# Mutating a nanobody against a UspA domain-containing protein

The starting design is a nanobody that sits with all three CDR loops against a UspA domain-containing protein from Actinomycetes. All structures and changes in binding described here are computed, not measured.

Target: MAEEPALEGKIVVGVDGSEQSRQALRWAVRQAELTHAVVEAVMAWEPPFSGWGSAVPVGEEAHLAEVARRVLTENVGKVVGSAPPVDIRLRVGEGTPAWVLLAAAKEQASLLVVGHRGLGGLEGALLGSVGQYCVQHASCPVVVVRSSAD

Starting nanobody: QVQLVETGGGLVQTGGSLRLSCKASGRTFGTFLMGWFRQAPGKERDFVAKIGWSGIYKTYADSVKGRFTISRDNASNMVYLLMNNLKPEDTAVYYCAAKVYTGPDIDDPDIEEYWGQGTQVTVSS

A model of the two together, with the target as the first chain:
Amino acid sequence: MAEEPALEGKIVVGVDGSEQSRQALRWAVRQAELTHAVVEAVMAWEPPFSGWGSAVPVGEEAHLAEVARRVLTENVGKVVGSAPPVDIRLRVGEGTPAWVLLAAAKEQASLLVVGHRGLGGLEGALLGSVGQYCVQHASCPVVVVRSSAD
Amino acid sequence: QVQLVETGGGLVQTGGSLRLSCKASGRTFGTFLMGWFRQAPGKERDFVAKIGWSGIYKTYADSVKGRFTISRDNASNMVYLLMNNLKPEDTAVYYCAAKVYTGPDIDDPDIEEYWGQGTQVTVSS
Repeated sequence: MAEEPALEGKIVVGVDGSEQSRQALRWAVRQAELTHAVVEAVMAWEPPFSGWGSAVPVGEEAHLAEVARRVLTENVGKVVGSAPPVDIRLRVGEGTPAWVLLAAAKEQASLLVVGHRGLGGLEGALLGSVGQYCVQHASCPVVVVRSSAD
Repeated sequence: QVQLVETGGGLVQTGGSLRLSCKASGRTFGTFLMGWFRQAPGKERDFVAKIGWSGIYKTYADSVKGRFTISRDNASNMVYLLMNNLKPEDTAVYYCAAKVYTGPDIDDPDIEEYWGQGTQVTVSS
């Protein structure tokens, strides 16, 4: 019997610690189950002292990346627990959330999934700034996941 | 790929206030750092203030601390400099600047730097 075909894609989903981003992750996991895709859960981190006369202390970027990865792991665990139904890969990147997500999606993503709003989103806005940038600039389909509580 | 346009400069009396605005346009989604610099006649361009994407990390030159406030609005691609208690030594052309992650490689990003044309601030005695 022929084995299952190689996985047909990568679903990139943005995670920022908010419930909206966890809903986006939950949707992405379900979609990946149905389409036999892998999920790449992506979190951006921002260094505090970048550019224009600031020096980054030795090891600070590695520490901030480690913190981001720990937060990402916790958020994925809240969504899927200890036995995820699909292959979920964790990725952290230095930069703005939109750039990090768009860059990750350029690595052959079949879908880019974002929440309706994230942390710091304006109340009453239909789509947060990260979602707007992703819709405008992605090279693959974008899914904006709305929460029923919104 | 990013264009920056400053507005809000002008003539103001000592002790007065101005708010500078900078509109970023183009491929702005990687703009992780925005800031203000100023250049008085015959002097080098000096740092004034900078602000990160999240708005959490802000830094000011010592000469403006307590008087100037930087803020940004990512939804509108704007950065602002509120200047209070202005002094004659604040007279300069003020420039908006941005640092932008570019390129496709998340693990080895390119960074490009963009500058506006400047706006004149003149503080009279």

Numbering is sequential along each chain, not by an antibody scheme. Target loop residue W52 lies among binder L33, F37, K50, A97, K99 and E113. In CDR1, F29 rests against target helix residues, including W99 and Y133. CDR2 hydrogen-bonds to target E46, while CDR3 reaches target R91, E94 and W99. Each mutant is made from and compared with the current lead, initially this design.

## W53T/E113L

What follows from threonine in CDR2 and leucine in CDR3?

Prediction: The mutant is predicted to bind much worse. Binder W53 lies against target T96, P97 and Y133 in the lead, and E113 hydrogen-bonds to target W52. Threonine offers less surface and leucine cannot make that bond, but the mutant has no reliable placement from which to judge either loss.

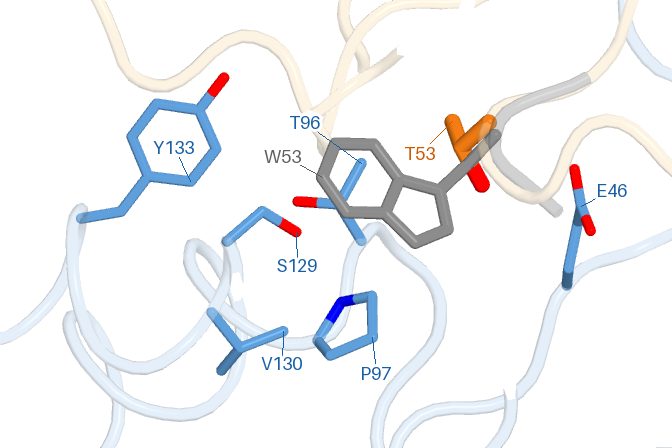
W53T laid onto the earlier pose, with the old side chain gray, the new one orange and target residues, including E46, T96, P97 and Y133, blue. Each close-up shows one of several predicted models, with close polar atoms joined by dashes; the text follows the consensus of the predictions, so the two can differ.

## K99W/D107Y

How do aromatics fare in place of two CDR3 charges?

Prediction: The predicted effect is strongly negative. In the lead, binder K99 touches target G51 and W52, and D107 forms a salt bridge with target R91. Tyrosine would relieve repulsion from target E107 but forfeit that bridge, and tryptophan may crowd the target loop. The new pose is uncertain.

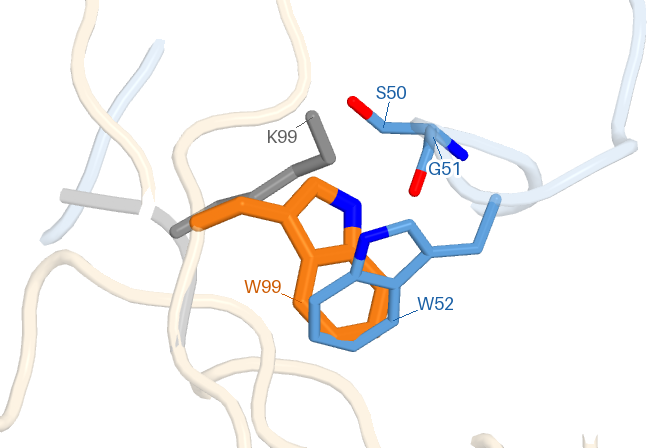
K99W laid onto the earlier pose, beside target S50, G51 and W52.

## F29P/L33I

What do proline and isoleucine do in CDR1?

Prediction: Predicted binding is about unchanged, and the lead stays. Binder P29 keeps the backbone hydrogen bond to target T96 but loses contact with A98 and W99. Binder I33 holds target W52 and trades G51 for F49. An aromatic ring at 29 therefore seems dispensable.

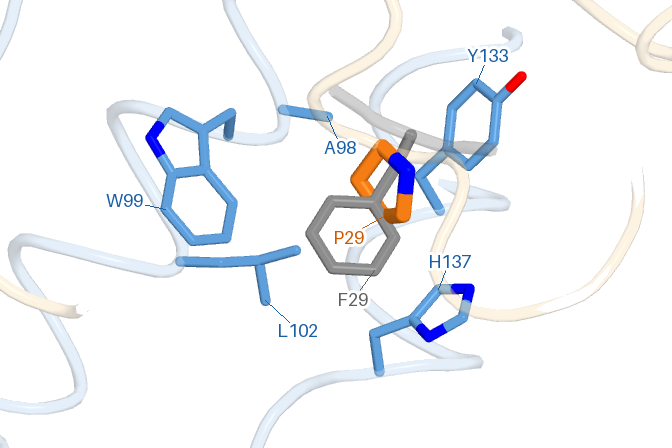
F29P beside target A98, W99, L102, Y133 and H137.

## Y101K/G103S

What happens when CDR3 receives lysine and serine?

Prediction: This is a far poorer predicted binder. The lead's Y101 hydrogen-bonds to target E94 and lies against G95 and W99, which binder G103 only grazes. Lysine could complement the glutamate's charge but lacks a flat ring, and serine may restrict the loop. No dependable pose emerges to check either idea.

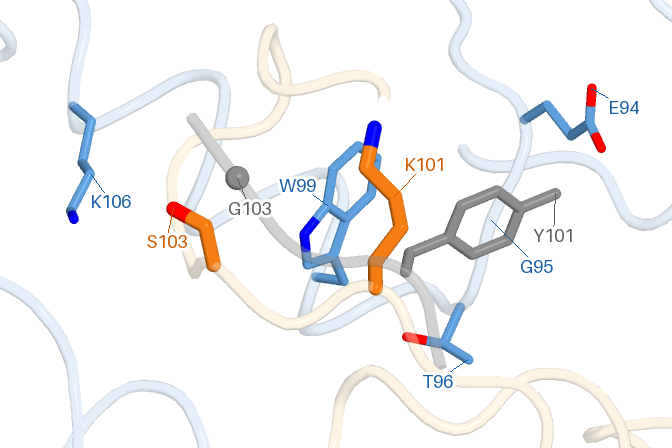
Y101K/G103S laid onto the earlier pose, near target E94, G95 and W99.

## P109M/E113N

How does the end of CDR3 respond to methionine and asparagine?

Prediction: The predicted effect is roughly neutral, so neither mutation is kept. Binder M109 meets target W99 as proline does. Binder N113 loses the hydrogen bond to target W52, suggesting that this bond is not essential.

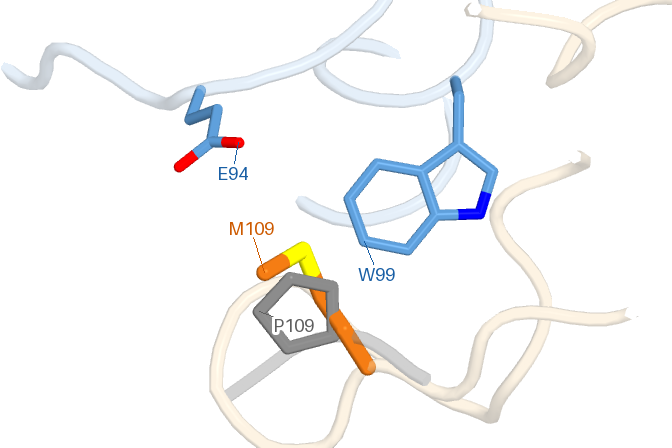
P109M beside target E94 and W99.

## A98L/Y101M

What comes of leucine and methionine in CDR3?

Prediction: The mutant is expected to bind far worse. The lead's A98 only brushes target W52, and leucine may not fit in its place. Methionine at 101 is hydrophobic but cannot reproduce tyrosine's hydrogen bond to target E94. With the pose unresolved, both explanations are tentative.

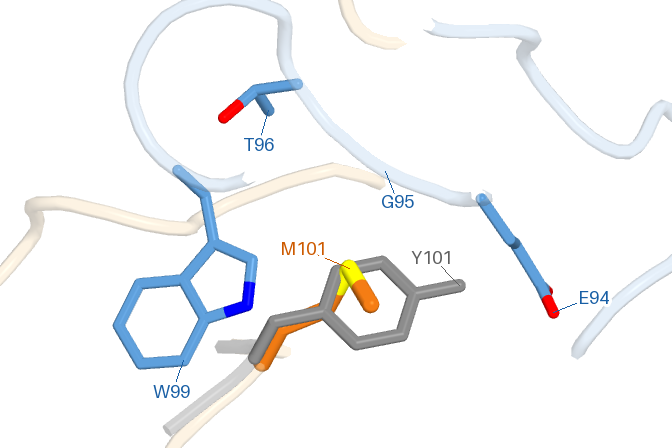
Y101M beside target E94, G95, T96 and W99.

## G35Q/Y57N

What do amide side chains do in CDR1 and CDR2?

Prediction: Their predicted effect is large and negative. Binder N57 touches target F49 instead of E46, P47 and P48. Binder Q35 makes no lasting contact, while F37 and K50 no longer rest against target W52. Replacing glycine may disturb the space that receives this tryptophan.

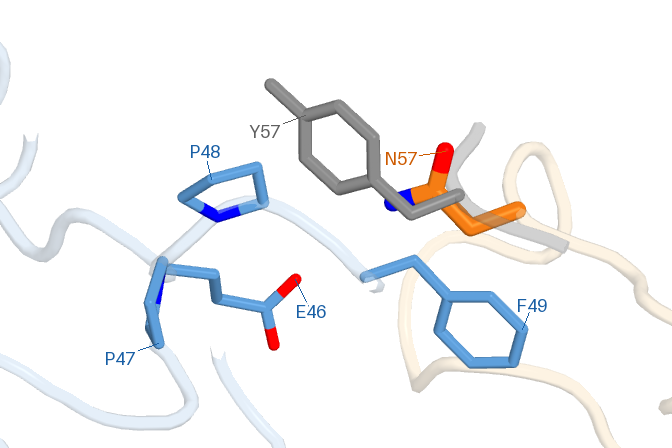
Y57N beside target E46, P47, P48 and F49.

## K99V/I106F

How do valine and phenylalanine affect CDR3?

Prediction: They give a much poorer predicted binder. The pose shifts, with binder F106 meeting target W99, L102, A103 and K106 instead of R91, G93 and V100. Binder V99 retains target W52, but binder K50 loses its hydrogen bond to target G51. The new contacts apparently do not compensate.

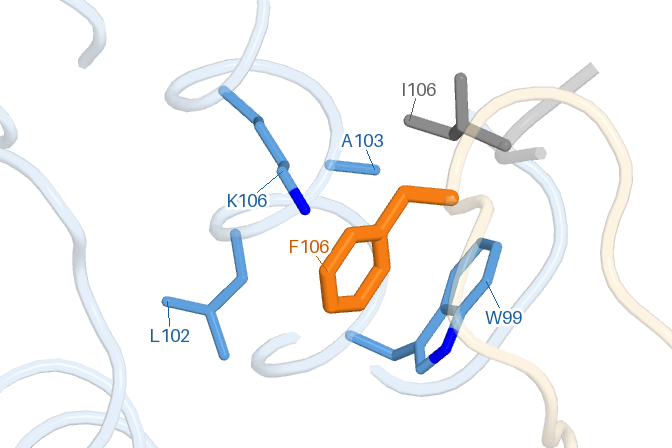
I106F, with the old binder laid onto the new pose, near target W99, L102, A103 and K106.

## F29L/K50D

What results from leucine in CDR1 and a charge reversal in CDR2?

Prediction: This mutant is predicted to bind worse. Binder L29 keeps most of phenylalanine's contacts but loses target H137. Binder D50 hydrogen-bonds to the target backbone at W52 and G53, replacing lysine's bonds to target G51 and S54. Lysine may suit this loop better, though either mutation could be responsible.

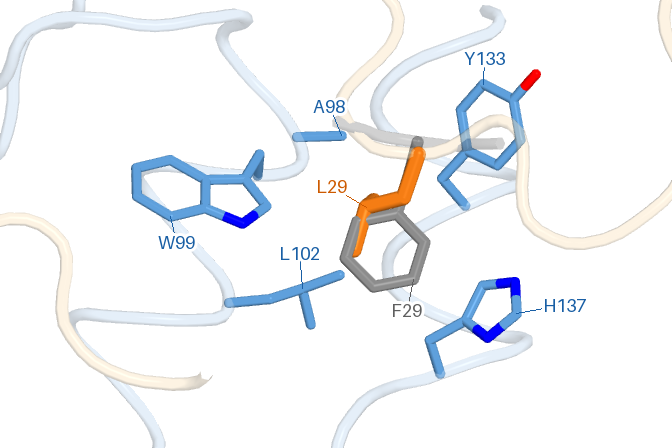
F29L beside target A98, W99, L102, Y133 and H137.

## G30F/A97Y

What if small residues in CDR1 and CDR3 become aromatic?

Prediction: Predicted binding is much worse. In the lead, G30 skims target T96 and W99, and A97 touches target W52. Rings may overfill these spaces, although the mutant cannot be placed with confidence.

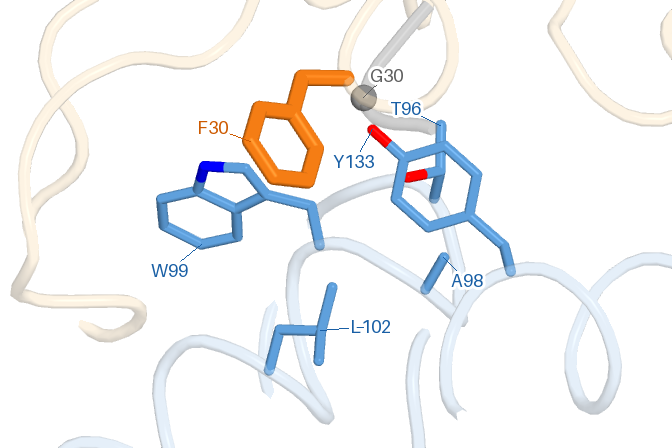
G30F beside target T96, A98, W99, L102 and Y133.

## F29A/F32W

What if one CDR1 phenylalanine shrinks and another grows?

Prediction: The mutant is predicted to bind far better and becomes the current lead. Where binder F32 touches target S50, W32 lies against target E46 and P47 and hydrogen-bonds to E46, plausibly through its indole NH. Binder A29 keeps the backbone bond to target T96 and contacts with A98 and Y133. The new bond may help, but neither mutation is tested alone.

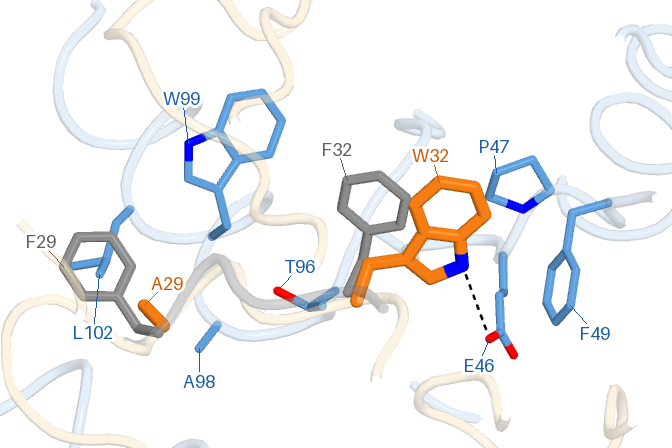
F29A/F32W beside target E46, P47, F49, T96 and A98.

## G52A/Y101R

How do alanine in CDR2 and arginine in CDR3 fare?

Prediction: The predicted effect is strongly negative. The lead's G52 lightly touches target E46 and F49, where even a methyl group might intrude. Arginine may also fit target E94 and W99 less well than tyrosine does. No trustworthy pose distinguishes these possibilities.

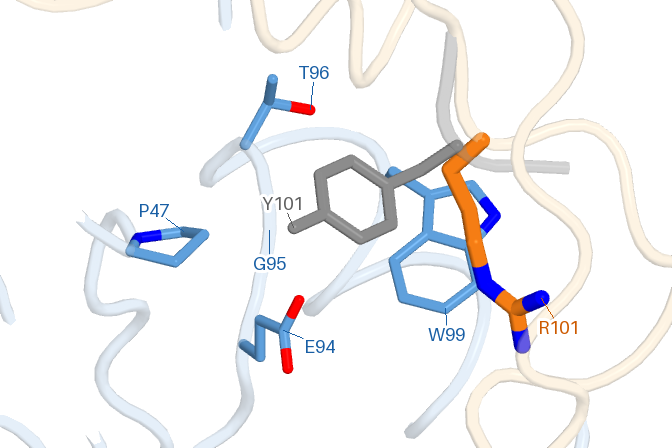
Y101R laid onto the earlier pose, near target E94, G95 and W99.

## W32Y/P109I

What follows from tyrosine in CDR1 and isoleucine in CDR3?

Prediction: The result is a poorer predicted binder. Binder Y32 retains target P47 but loses E46, hydrogen bond included. Binder I109 still meets target W99, although the backbone bond from binder G103 to that residue disappears. Either loss could contribute.

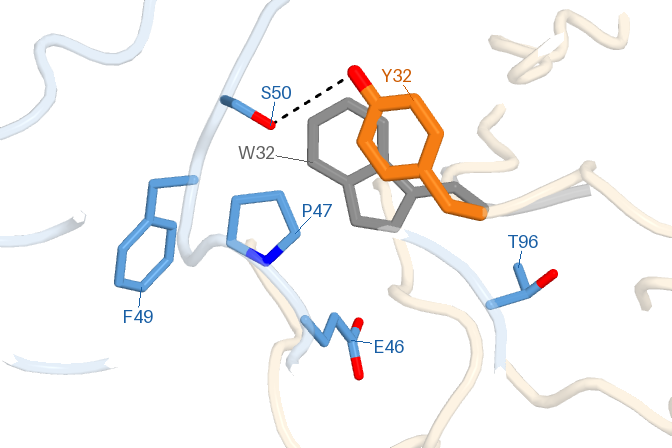
W32Y beside target E46, P47, F49, S50 and T96.

## R27L/G52R

What if CDR1 loses an arginine and CDR2 gains one?

Prediction: The mutant is predicted to bind much worse. Binder position 27 has no stable target contact before or after. Binder R52 forms a salt bridge with target E46, but neighboring W53 loses its backbone bond to E46 and its contacts with target T96 and P97. The added bulk seems to cost more than the charge pair provides.

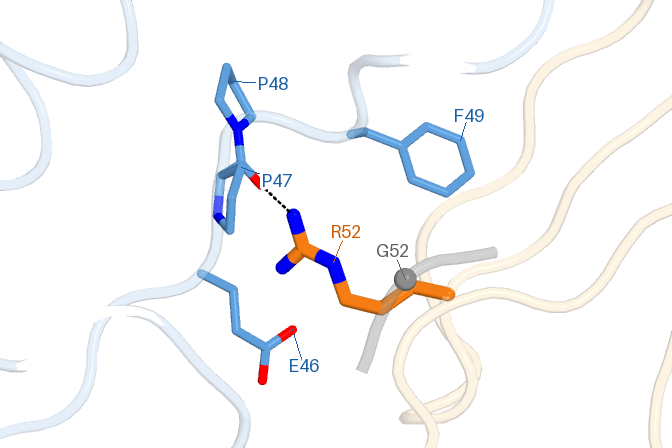
G52R beside target E46, P47, P48 and F49.

## Y101D/P109I

What do aspartate and isoleucine do in CDR3?

Prediction: They make a far poorer predicted binder. Binder D101 still touches target W99 but loses G95 and E94, whose like charge may repel it. Binder I109 moves from target W99 to E94, and binder W32 loses its hydrogen bond to target E46.

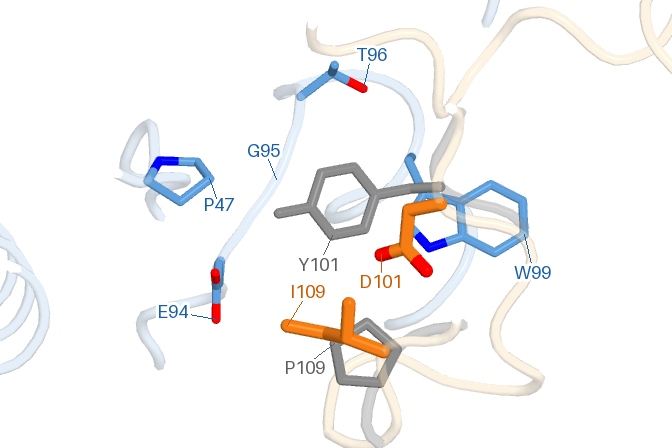
Y101D/P109I near target E94, G95, T96 and W99.

## A29R/Y57T

How do arginine in CDR1 and threonine in CDR2 compare with the lead?

Prediction: Their predicted effect is sharply negative. Arginine may fit poorly where the lead's A29 meets target A98 and Y133. Threonine probably cannot span target E46, P48 and F49 as binder Y57 does. The mutant's own contacts remain uncertain.

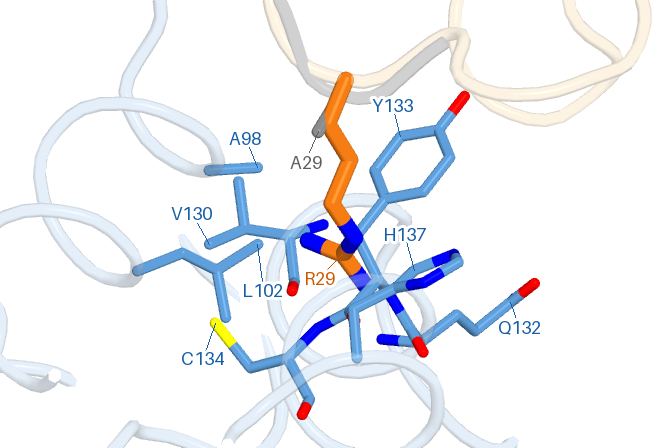
A29R laid onto the earlier pose, near target A98, L102, Y133 and H137.

## A29M/T102W

What comes of methionine in CDR1 and tryptophan in CDR3?

Prediction: This mutant is expected to bind far worse. It has no well-defined pose, and the old contacts do not explain why. The lead's T102 only grazes target W99, and position 29 accommodates phenylalanine in the starting design.

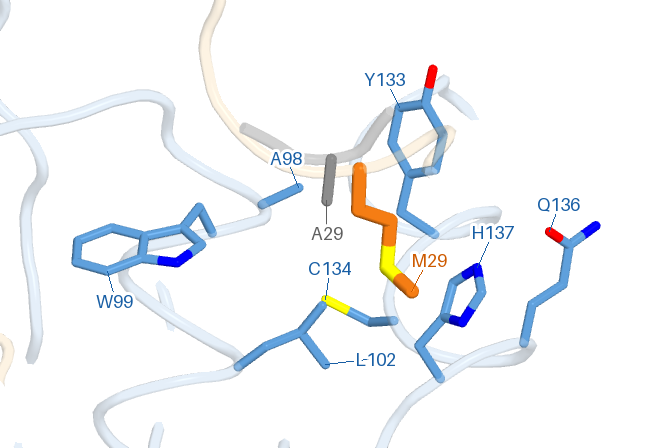
A29M laid onto the earlier pose, near target A98, W99, L102 and Y133.

## W32I/Y57R

What happens when aromatics in CDR1 and CDR2 become isoleucine and arginine?

Prediction: The mutant is a better predicted binder and becomes the current lead. Binder I32 gives up the hydrogen bond to target E46 but touches E46, P47, F49, G95 and T96. Binder R57 exchanges tyrosine's contacts for a salt bridge to target E46 and a hydrogen bond to its backbone. The pair may divide the work, with isoleucine filling space and arginine satisfying the charge. Binder framework residue F47 also gains contact with target W52 and G53.

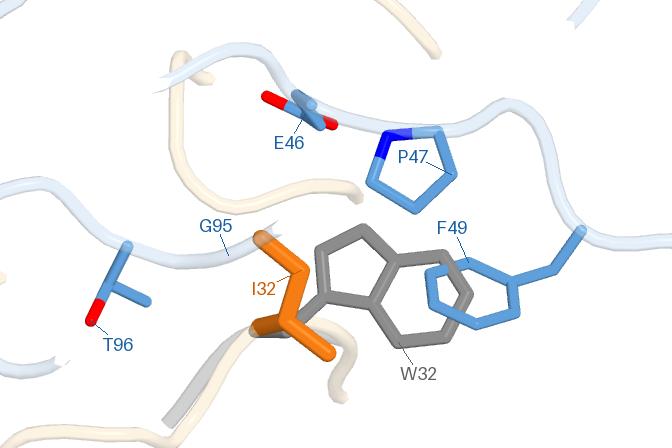
W32I beside target E46, P47, F49, G95 and T96.

## F29A/F32I/Y57R

The best design overall carries these three mutations and is predicted to bind far better than the start, with a confidently modelled interface.

Final nanobody: QVQLVETGGGLVQTGGSLRLSCKASGRTAGTILMGWFRQAPGKERDFVAKIGWSGIRKTYADSVKGRFTISRDNASNMVYLLMNNLKPEDTAVYYCAAKVYTGPDIDDPDIEEYWGQGTQVTVSS

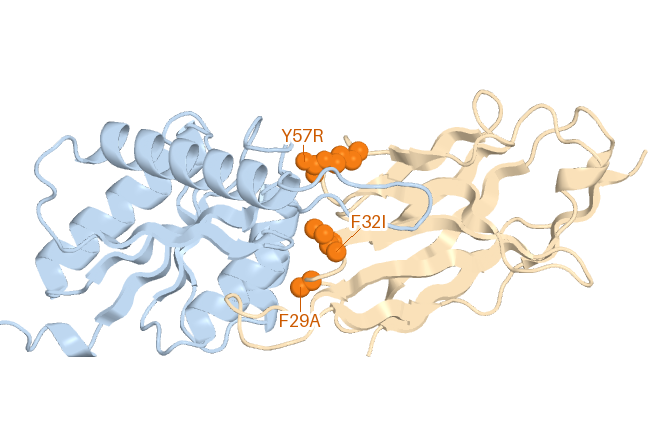
The final complex, with the target pale blue, the binder pale orange and side chains that differ from the start as orange spheres.

## What this target wants from a binder

Because every mutant pairs two mutations, preferences at single positions are inferences.

Around target E46, the predictions favor a polar partner together with close hydrophobic contact: binder W32 or, better, I32 with R57. They favor keeping binder G52 and the broad ring of W53, which covers target T96 and P97.

Target W52 appears to need an enclosure, formed by binder L33, F37, F47, K50, A97 and K99. Mutants that enlarge binder G35, A97 or A98, or replace K50 or K99, are all poorer predicted binders.

At target E94 and W99, the predictions favor binder Y101, which supplies both a ring and a hydrogen bond. Every mutant with lysine, methionine, arginine or aspartate there is predicted to bind far worse. Nearby, they favor keeping the binder's hydrophobic I106 and acidic D107 against target R91.

At binder position 29, alanine suffices to keep the backbone bond to target T96. Overall, the predictions argue against adding bulk at the binder's small interface residues, and against gaining a salt bridge at the expense of established contacts.